# Designing a nanobody against a Kazachstania protein similar to Ahc2

The target is a Kazachstania protein, or possibly one domain of it, similar to Saccharomyces cerevisiae Ahc2 (YCR082W), a component of the ADA histone acetyltransferase complex.

Target sequence: MSKEHDYVQEFQGKDLEENEDLRALLQQKKYLERKLVEKQEFETKLQQLYDQIDRTKNYQELVDGLTNCRALLSEIFTREGQAKRNPLQAGQIELDWSKYGLDLAAYVAEHEQLLKSYEQGMLD

Starting nanobody, numbered sequentially along the chain: QVQLVESGGGLVQAGGSLRLSCAASGSTSGIRLMGWYRQAPGKQRELVATITIEGFTAYADSVKGRFTISRDNAKNTVYLQMNSLKPEDTAVYYCRHLVREGPSFVYYWGQGTQVTVSS

Co-folded model of the target and the binder:
């Protein structure tokens, strides 16, 4: 076998390997970009709900805000379960679903106490 | 980073009045829920009164009609006016604020002020 023939095969094998590495890196980049967008969108939704609760001026607005928070809490619980079945594998971008859930649940509980006390005052 | 300082505690006869103050300092723009808690010897800490930034208030049943929570935004201070005091109101009173920080929130506590109601 000629030396030139061996070089061509080595070069072609190296090119294929580099193309596969580049494709894998591009896919990883797209994956991480998508995860960053998902994180940002979720944190925006969470911030909007905290803001909704903070701005309540009356009983009905507080009820509506707490209803929305409980719905998001259910979504967080679902995503927490999904994350436990598929633990962090490549990214540092994964959300801490347990912390979000605990924090939001505590925020809801604080304002439920306020709601219950107001309701008791209505009966008196 | 919020610091809370209570004042106004002391010894008072049953039927008397006291006014507690809770002055907040530091990064106070994130304060959202302000309140008073108390702990009597041998008992768990309990909520006394809360107030939101919009002025919505709530009270424990045991203090309704006797205690009033209020705030002075210019002084970053929350008050607890305690009237018709009873020996059962004897406790250490703590100021607690819920403060929005980052994507979530944090609690801050004061050091507490002793209220003693003698019969």
């Amino acid at each position: 076998m000629s030396k030139e023939h061996d070089y061509v095969q080595e070069f072609q094998g190296k090119d294929l390997e580099e193309n596969e590495d580049l494709r894998a890196l591009l896919q990883q980049k797209k994956y991480l970009e998508r995860k960053l967008v998902e994180k940002q969108e979720f944190e925006t939704k969470l911030q909007q709900l905290y803001d909704q609760i903070d701005r309540t001026k009356n009983y009905q607005e507080l009820v509506d805000g707490l209803t929305n928070c409980r719905a998001l809490l259910s979504e967080i619980f679902t995503r927490e379960g999904q994350a436990k079945r598929n633990p962090l594998q490549a990214g540092q971008i994964e959300l801490d679903w347990s912390k979000y859930g605990l924090d939001l649940a505590a925020y809801v509980a604080e304002h439920e106490q306020l709601l219950k006390s107001y309701e008791q005052g209505m009966l008196d | 980073q919020v610091q809370l300082v209570e004042s106004g505690g002391g010894l008072v006869q049953a039927g008397g009045s006291l006014r507690l103050s809770c002055a907040a300092s530091g990064s106070t723009s994130g304060i959202r829920l302000m309140g008073w808690y108390r702990q009597a010897p041998g008992k768990q800490r309990e909520l006394v009164a809360t107030i939101t930034i919009e002025g919505f208030t709530a009270y424990a049943d045991s203090v309704k009609g006797r205690f009033t929570i209020s705030r002075d935004n210019a002084k970053n201070t929350v008050y607890l006016q305690m009237n018709s005091l009873k020996p059962e109101d004897t406790a250490v009173y703590y100021c607690r604020h819920l403060v929005r920080e980052g994507p979530s929130f944090v609690y801050y506590w004061g050091q507490g002020t002793q209220v003693t109601v003698s019969s």

All structures and effects on binding described here come from computation rather than measurement.

## 1. E54->S/F56->I

What happens when the binder's CDR2 takes two smaller side chains, E54->S/F56->I?

Prediction: The design ranks worse, so the starting nanobody remains the running best. Binder E54 originally lies against target R55, T56 and K57, whereas serine only hydrogen-bonds to the T56 backbone. Binder position 56 leaves target L114 and Y118 for T56 and K57. Reduced packing may be the cost, though the mutations cannot be judged separately.

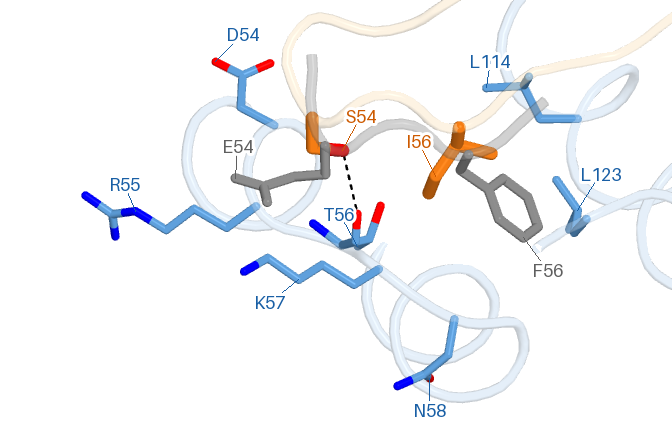
Binder E54->S/F56->I near target R55, T56, K57 and L114, with old side chains gray, new ones orange and target residues blue. These views use one predicted model apiece and draw its polar contacts as dashes; the discussion ignores those that don't recur across predictions.

## 2. F105->I

How does the binder fare when F105->I replaces a CDR3 ring with a branched aliphatic side chain?

Prediction: This mutation is predicted to boost binding and enters the running best. Isoleucine keeps the phenylalanine's contacts with target Y50, D103 and Y107, loses A106, and adds a hydrogen bond from its backbone to D103. Binder S104 gives up its own bond to that aspartate, while binder L33 reaches target H111. The smaller hydrophobic residue may let the loop settle more comfortably.

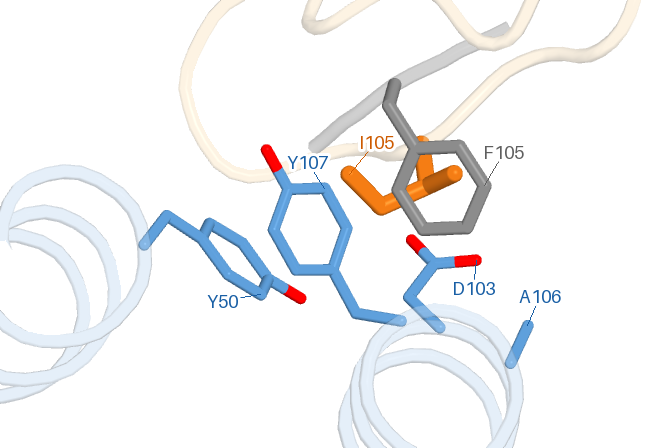
Binder F105->I among target Y50, D103, A106 and Y107.

## 3. T52->V/R100->Y/Y107->K

What follows from T52->V/R100->Y/Y107->K, which removes a CDR2 hydroxyl and relocates a positive charge in CDR3?

Prediction: The combination is computed to be highly unfavorable, and the binder can no longer be placed reliably. In the running best, binder T52 touches target L114, binder R100 forms salt bridges with target D51 and D54, and binder Y107 hydrogen-bonds to target E110. Disturbing any of these could contribute.

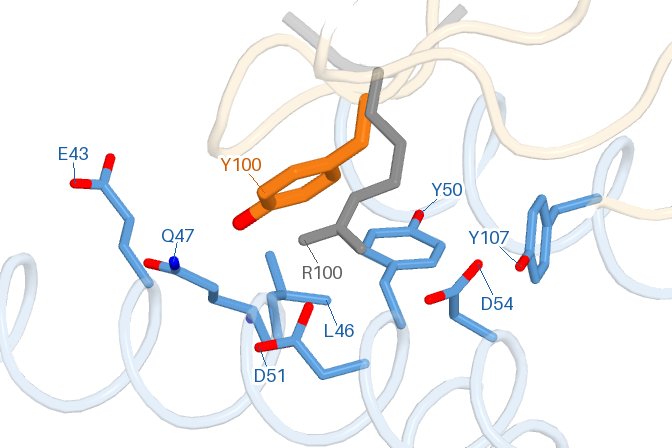
Binder R100->Y with target Y50, D51, D54 and Y107.

## 4. F56->L/R96->K

Do two conservative binder mutations, F56->L/R96->K, make a difference?

Prediction: The pair ranks better, and both are carried forward. In the running best so far, binder F56 sits along target T56, K57 and N58; leucine retains only N58. In CDR3, lysine preserves the arginine's salt bridge to target E110, as its positive charge allows. The contacts do not explain the gain.

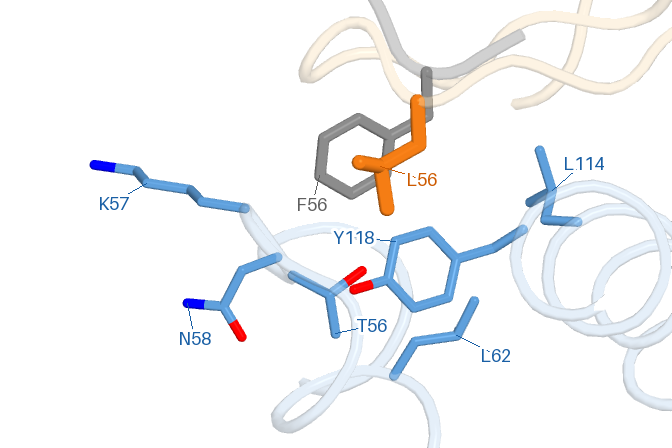
Binder F56->L beside target T56, K57 and N58.

## 5. R32->Q/Y59->F/G102->S

What does one mutation in each CDR do, with R32->Q/Y59->F/G102->S?

Prediction: Together they are predicted to diminish binding and are dropped. Binder Q32 still touches target D54 but, being neutral, loses the salt bridge. Binder F59 gains a backbone hydrogen bond to target S117, and binder position 102 still only grazes target Q47. The missing charge pair is a plausible cause, although binder Y107 also loses its hydrogen bond to target E110.

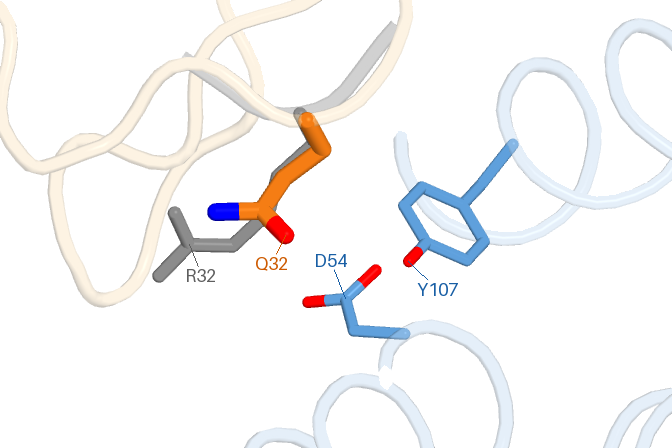
Binder R32->Q near target D54 and Y107.

## 6. R32->Y/L33->V/S104->I

Suppose two CDR1 neighbors change along with a CDR3 serine: how does R32->Y/L33->V/S104->I compare?

Prediction: It ranks far worse than the running best. Binder Y32 meets target D54 without a salt bridge, and the shorter V33 scarcely reaches target E110 and H111, where leucine rested. Binder position 104 stays peripheral, but neighboring I105 loses its backbone bond to target D103. Losses of charge pairing and packing may be adding up.

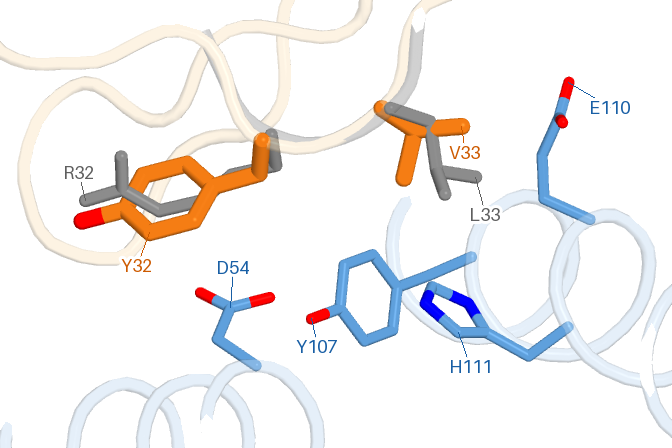
Binder R32->Y/L33->V facing target D54, Y107, E110 and H111.

## 7. R100->Y

What does the binder mutation R100->Y do on its own?

Prediction: It is predicted to diminish binding sharply, and no dependable bound arrangement emerges. The arginine lies against target Y50 and Y107 while pairing with D51 and D54. Tyrosine offers a ring for packing but no positive charge for the aspartates. This mutation alone could account for the outcome of design 3.

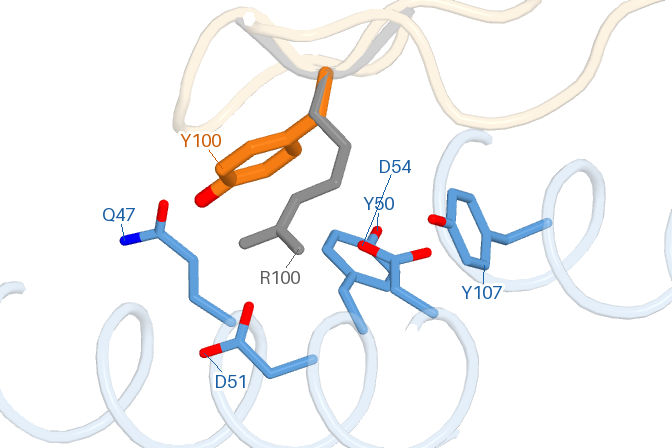
Binder R100->Y, overlaid on the earlier design's pose, with target Y50, D51, D54 and Y107.

## 8. L33->Y/T50->W/I53->K

How does the interface respond to larger rings and an added charge in CDR1 and CDR2, L33->Y/T50->W/I53->K?

Prediction: The design is computed to be strongly unfavorable. Binder Y33 trades target E110 and H111 for target Y107 and a hydrogen bond to the target's I53 backbone. Binder W50 reaches target H111 and L114, while binder K53 remains marginal. Meanwhile, binder T52, E54 and L98 lose contact with target L114, K57 and E110, respectively, suggesting that the added bulk displaces its neighbors.

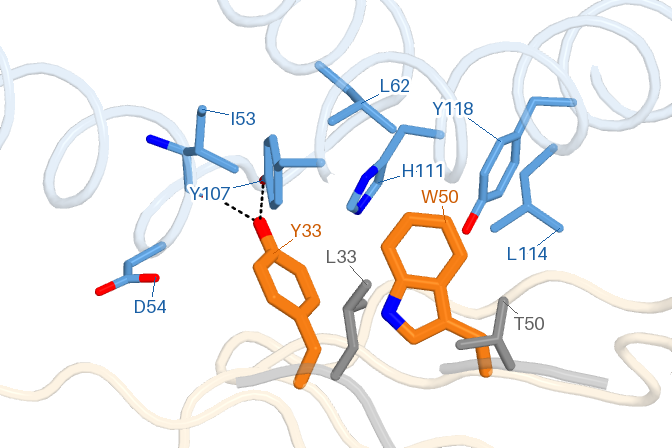
Binder L33->Y/T50->W near target I53, Y107, H111 and L114.

## 9. R100->A

What if R100->A trims the CDR3 arginine to a methyl group?

Prediction: The alanine design ranks far worse, and its placement on the target is uncertain. Alanine has neither the charge to pair with target D51 and D54 nor the length to lie along Y50 and Y107. Since small and large replacements both fare poorly, crowding alone is an unlikely explanation.

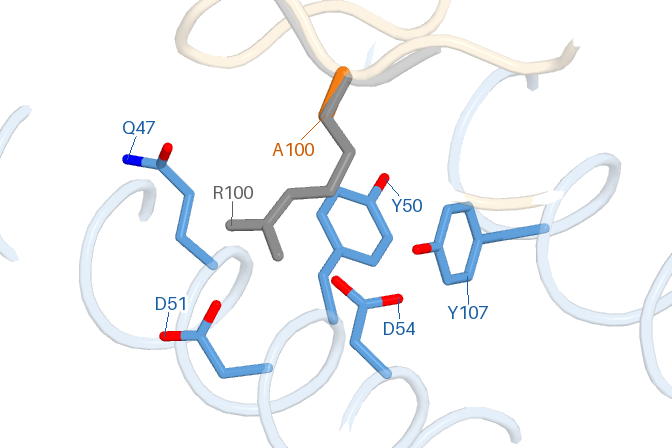
Binder R100->A, superimposed on the earlier design's pose, with target Y50, D51, D54 and Y107.

## 10. Y107->S

What comes of keeping a hydroxyl but removing the ring, with Y107->S in the binder's CDR3?

Prediction: The mutation is computed to be unfavorable. The tyrosine rests against target A106 and E110 and hydrogen-bonds to E110, whereas serine makes no lasting contact. The ring probably supplies both packing and reach. New hydrogen bonds from binder R100 and G102 to target Q47 apparently do not compensate.

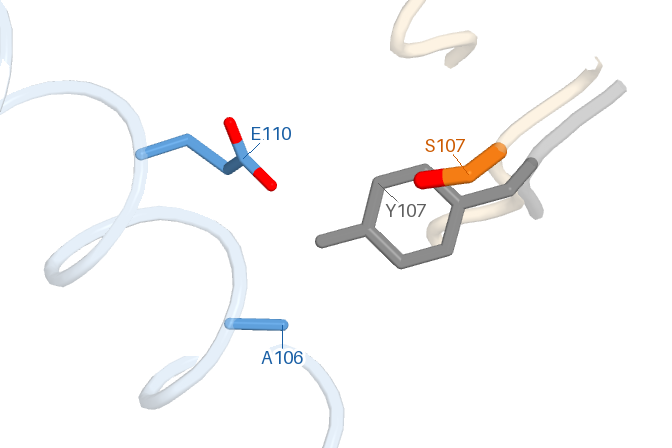
Binder Y107->S beside target A106 and E110.

## 11. R100->K

How does exchanging one positive side chain for another, R100->K, affect the binder?

Prediction: Lysine is predicted to diminish binding greatly, so arginine stays. The salt bridges to target D51 and D54 survive, as does packing on Y50, but contact with target Y107 disappears. The binder's own Y107 also loses its hydrogen bond to target E110. Charge alone seems insufficient: arginine's flat guanidinium group may suit this aromatic and acidic site especially well.

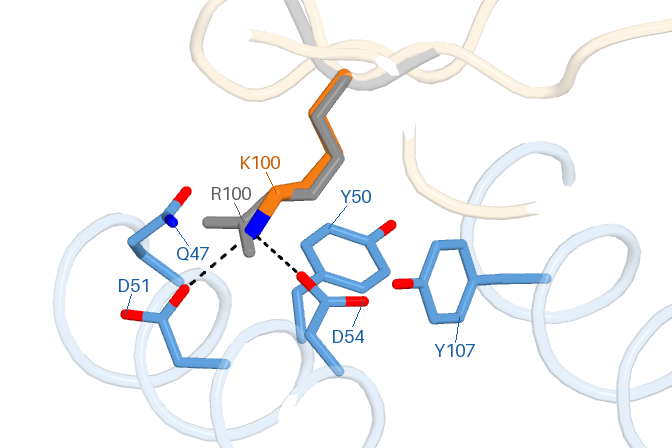
Binder R100->K among target Y50, D51, D54 and Y107.

## 12. E54->K/K96->R/S104->A

Where does E54->K/K96->R/S104->A lead, reversing a CDR2 charge while restoring an arginine and removing a hydroxyl in CDR3?

Prediction: The design is computed to be favorable and becomes the running best. Binder K54 keeps the glutamate's contacts with target R55, T56 and K57, binder R96 still pairs with target E110, and binder A104 stays at the margin. Binder L56 gains target K57, and the backbone of binder P103 hydrogen-bonds to target Y50. These adjustments may help, but no single mutation can take the credit, and the new lysine forms no salt bridge.

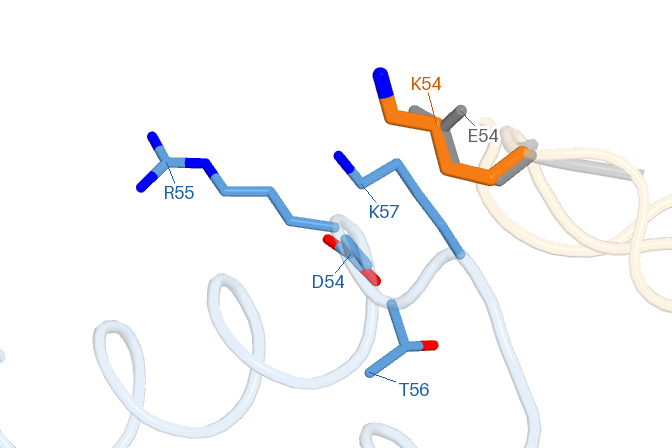
Binder E54->K alongside target D54, R55, T56 and K57.

## 13. L33->P/L56->S

What is the effect of replacing a leucine in both CDR1 and CDR2, L33->P/L56->S?

Prediction: This pair ranks far worse. Binder P33 keeps target E110 but loses H111. Binder S56 abandons target K57, N58 and Y59 for L114, and binder K54 slips off target T56 and K57. CDR2 appears to lose its hold on the target loop, and proline may also constrain the CDR1 backbone.

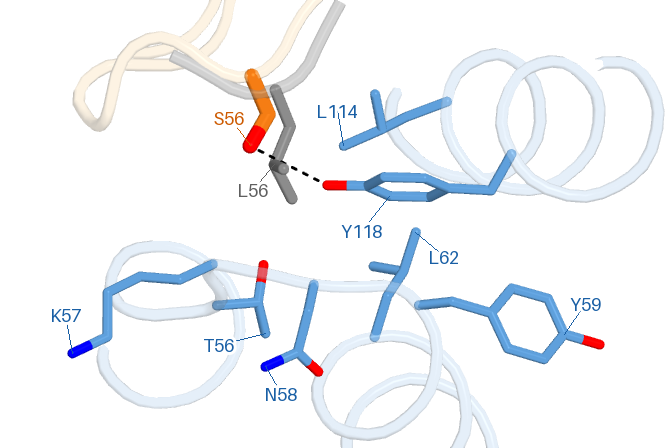
Binder L56->S with target K57, N58, Y59 and L114.

## 14. T57->F/Y59->L/P103->L

How do three hydrophobic replacements across CDR2 and CDR3, T57->F/Y59->L/P103->L, fare?

Prediction: They are predicted to diminish binding, and the running best stands. Binder F57 keeps the backbone hydrogen bond to target Y59, while binder position 59 still only brushes target S117. Binder L103 adds target L46 and Y50 to the proline's packing on E43 and Q47, but loses the backbone bond to Y50. That bond, or proline's rigidity, may matter more than extra packing.

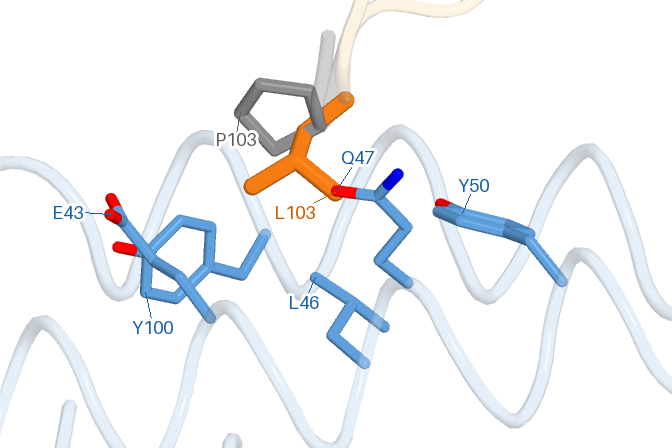
Binder P103->L near target E43, L46, Q47 and Y50.

## 15. Y59->V/R96->K/I105->L

What happens when a smaller CDR2 residue accompanies two conservative CDR3 swaps, Y59->V/R96->K/I105->L?

Prediction: The combination is computed to be very unfavorable. Binder V59 stays marginal, binder K96 pairs with target E110, and binder L105 keeps target Y50, D103 and Y107. Elsewhere, binder L33, K54 and P103 lose target H111, K57 and Q47, respectively, while contacts form at target Q113 and L114. The binder may have shifted, but the contacts do not clearly explain so large a drop.

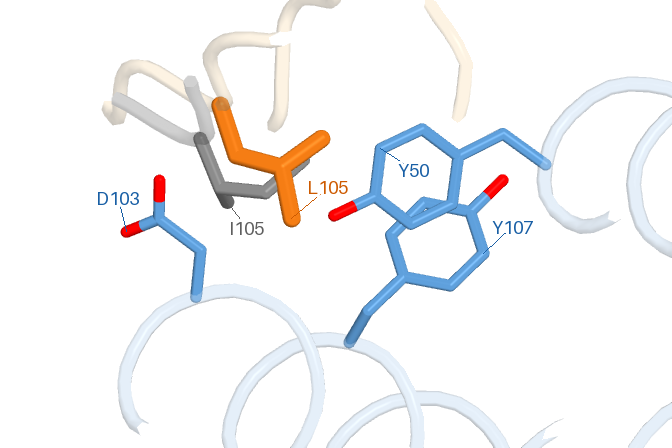
Binder I105->L among target Y50, D103 and Y107.

## 16. I105->H/Y107->N

How does the binder fare with a more polar CDR3, through I105->H/Y107->N?

Prediction: It ranks much worse, and neither mutation is kept. Binder H105 touches target Y50 and Y107 but loses D103, and binder N107 has no stable contact in place of the tyrosine's bond to target E110. Binder L98 and R100 also come away from target Y107, suggesting that CDR3 loosens more widely.

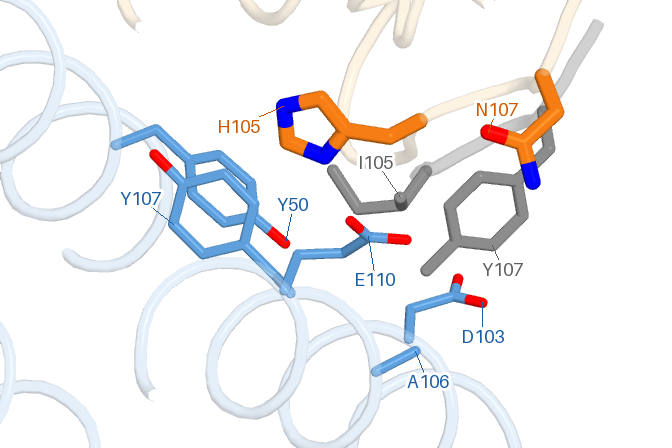
Binder I105->H/Y107->N with target Y50, D103, Y107 and E110.

## The final design and what the target wants

Design 12 is the overall best and ranks far better than the start. It carries E54->K/F56->L/S104->A/F105->I, with position 96 back at its original arginine.

Final sequence: QVQLVESGGGLVQAGGSLRLSCAASGSTSGIRLMGWYRQAPGKQRELVATITIKGLTAYADSVKGRFTISRDNAKNTVYLQMNSLKPEDTAVYYCRHLVREGPAIVYYWGQGTQVTVSS

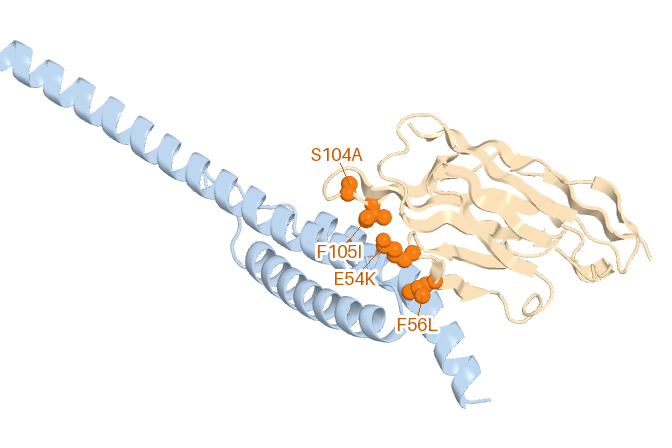
The whole final complex, with the target pale blue, the binder pale orange and side chains that differ from the start as orange spheres.

Above all, the predictions favor arginine at binder position 100, pairing with target D51 and D54 while lying against target Y50 and Y107. Tyrosine, alanine and even lysine are computed to be far poorer. Single mutations also support isoleucine over phenylalanine at binder position 105, beside the same target tyrosines, and tyrosine over serine at binder position 107, reaching target E110.

Evidence from combined mutations is less direct. The best-ranked design keeps positive charges at binder positions 32 and 96, opposite target D54 and E110. It places binder L33 against target E110 and H111, binder K54 and L56 along target residues 55 to 59, and binder P103 where its backbone can bond to target Y50.

The predictions argue against removing those charge pairs, shortening the two leucines, crowding binder positions 33 and 50 with large rings, or giving binder positions 105 and 107 more polar side chains together. They favor positive charges facing the target's acidic residues, surrounded by hydrophobic and aromatic side chains sized to fit.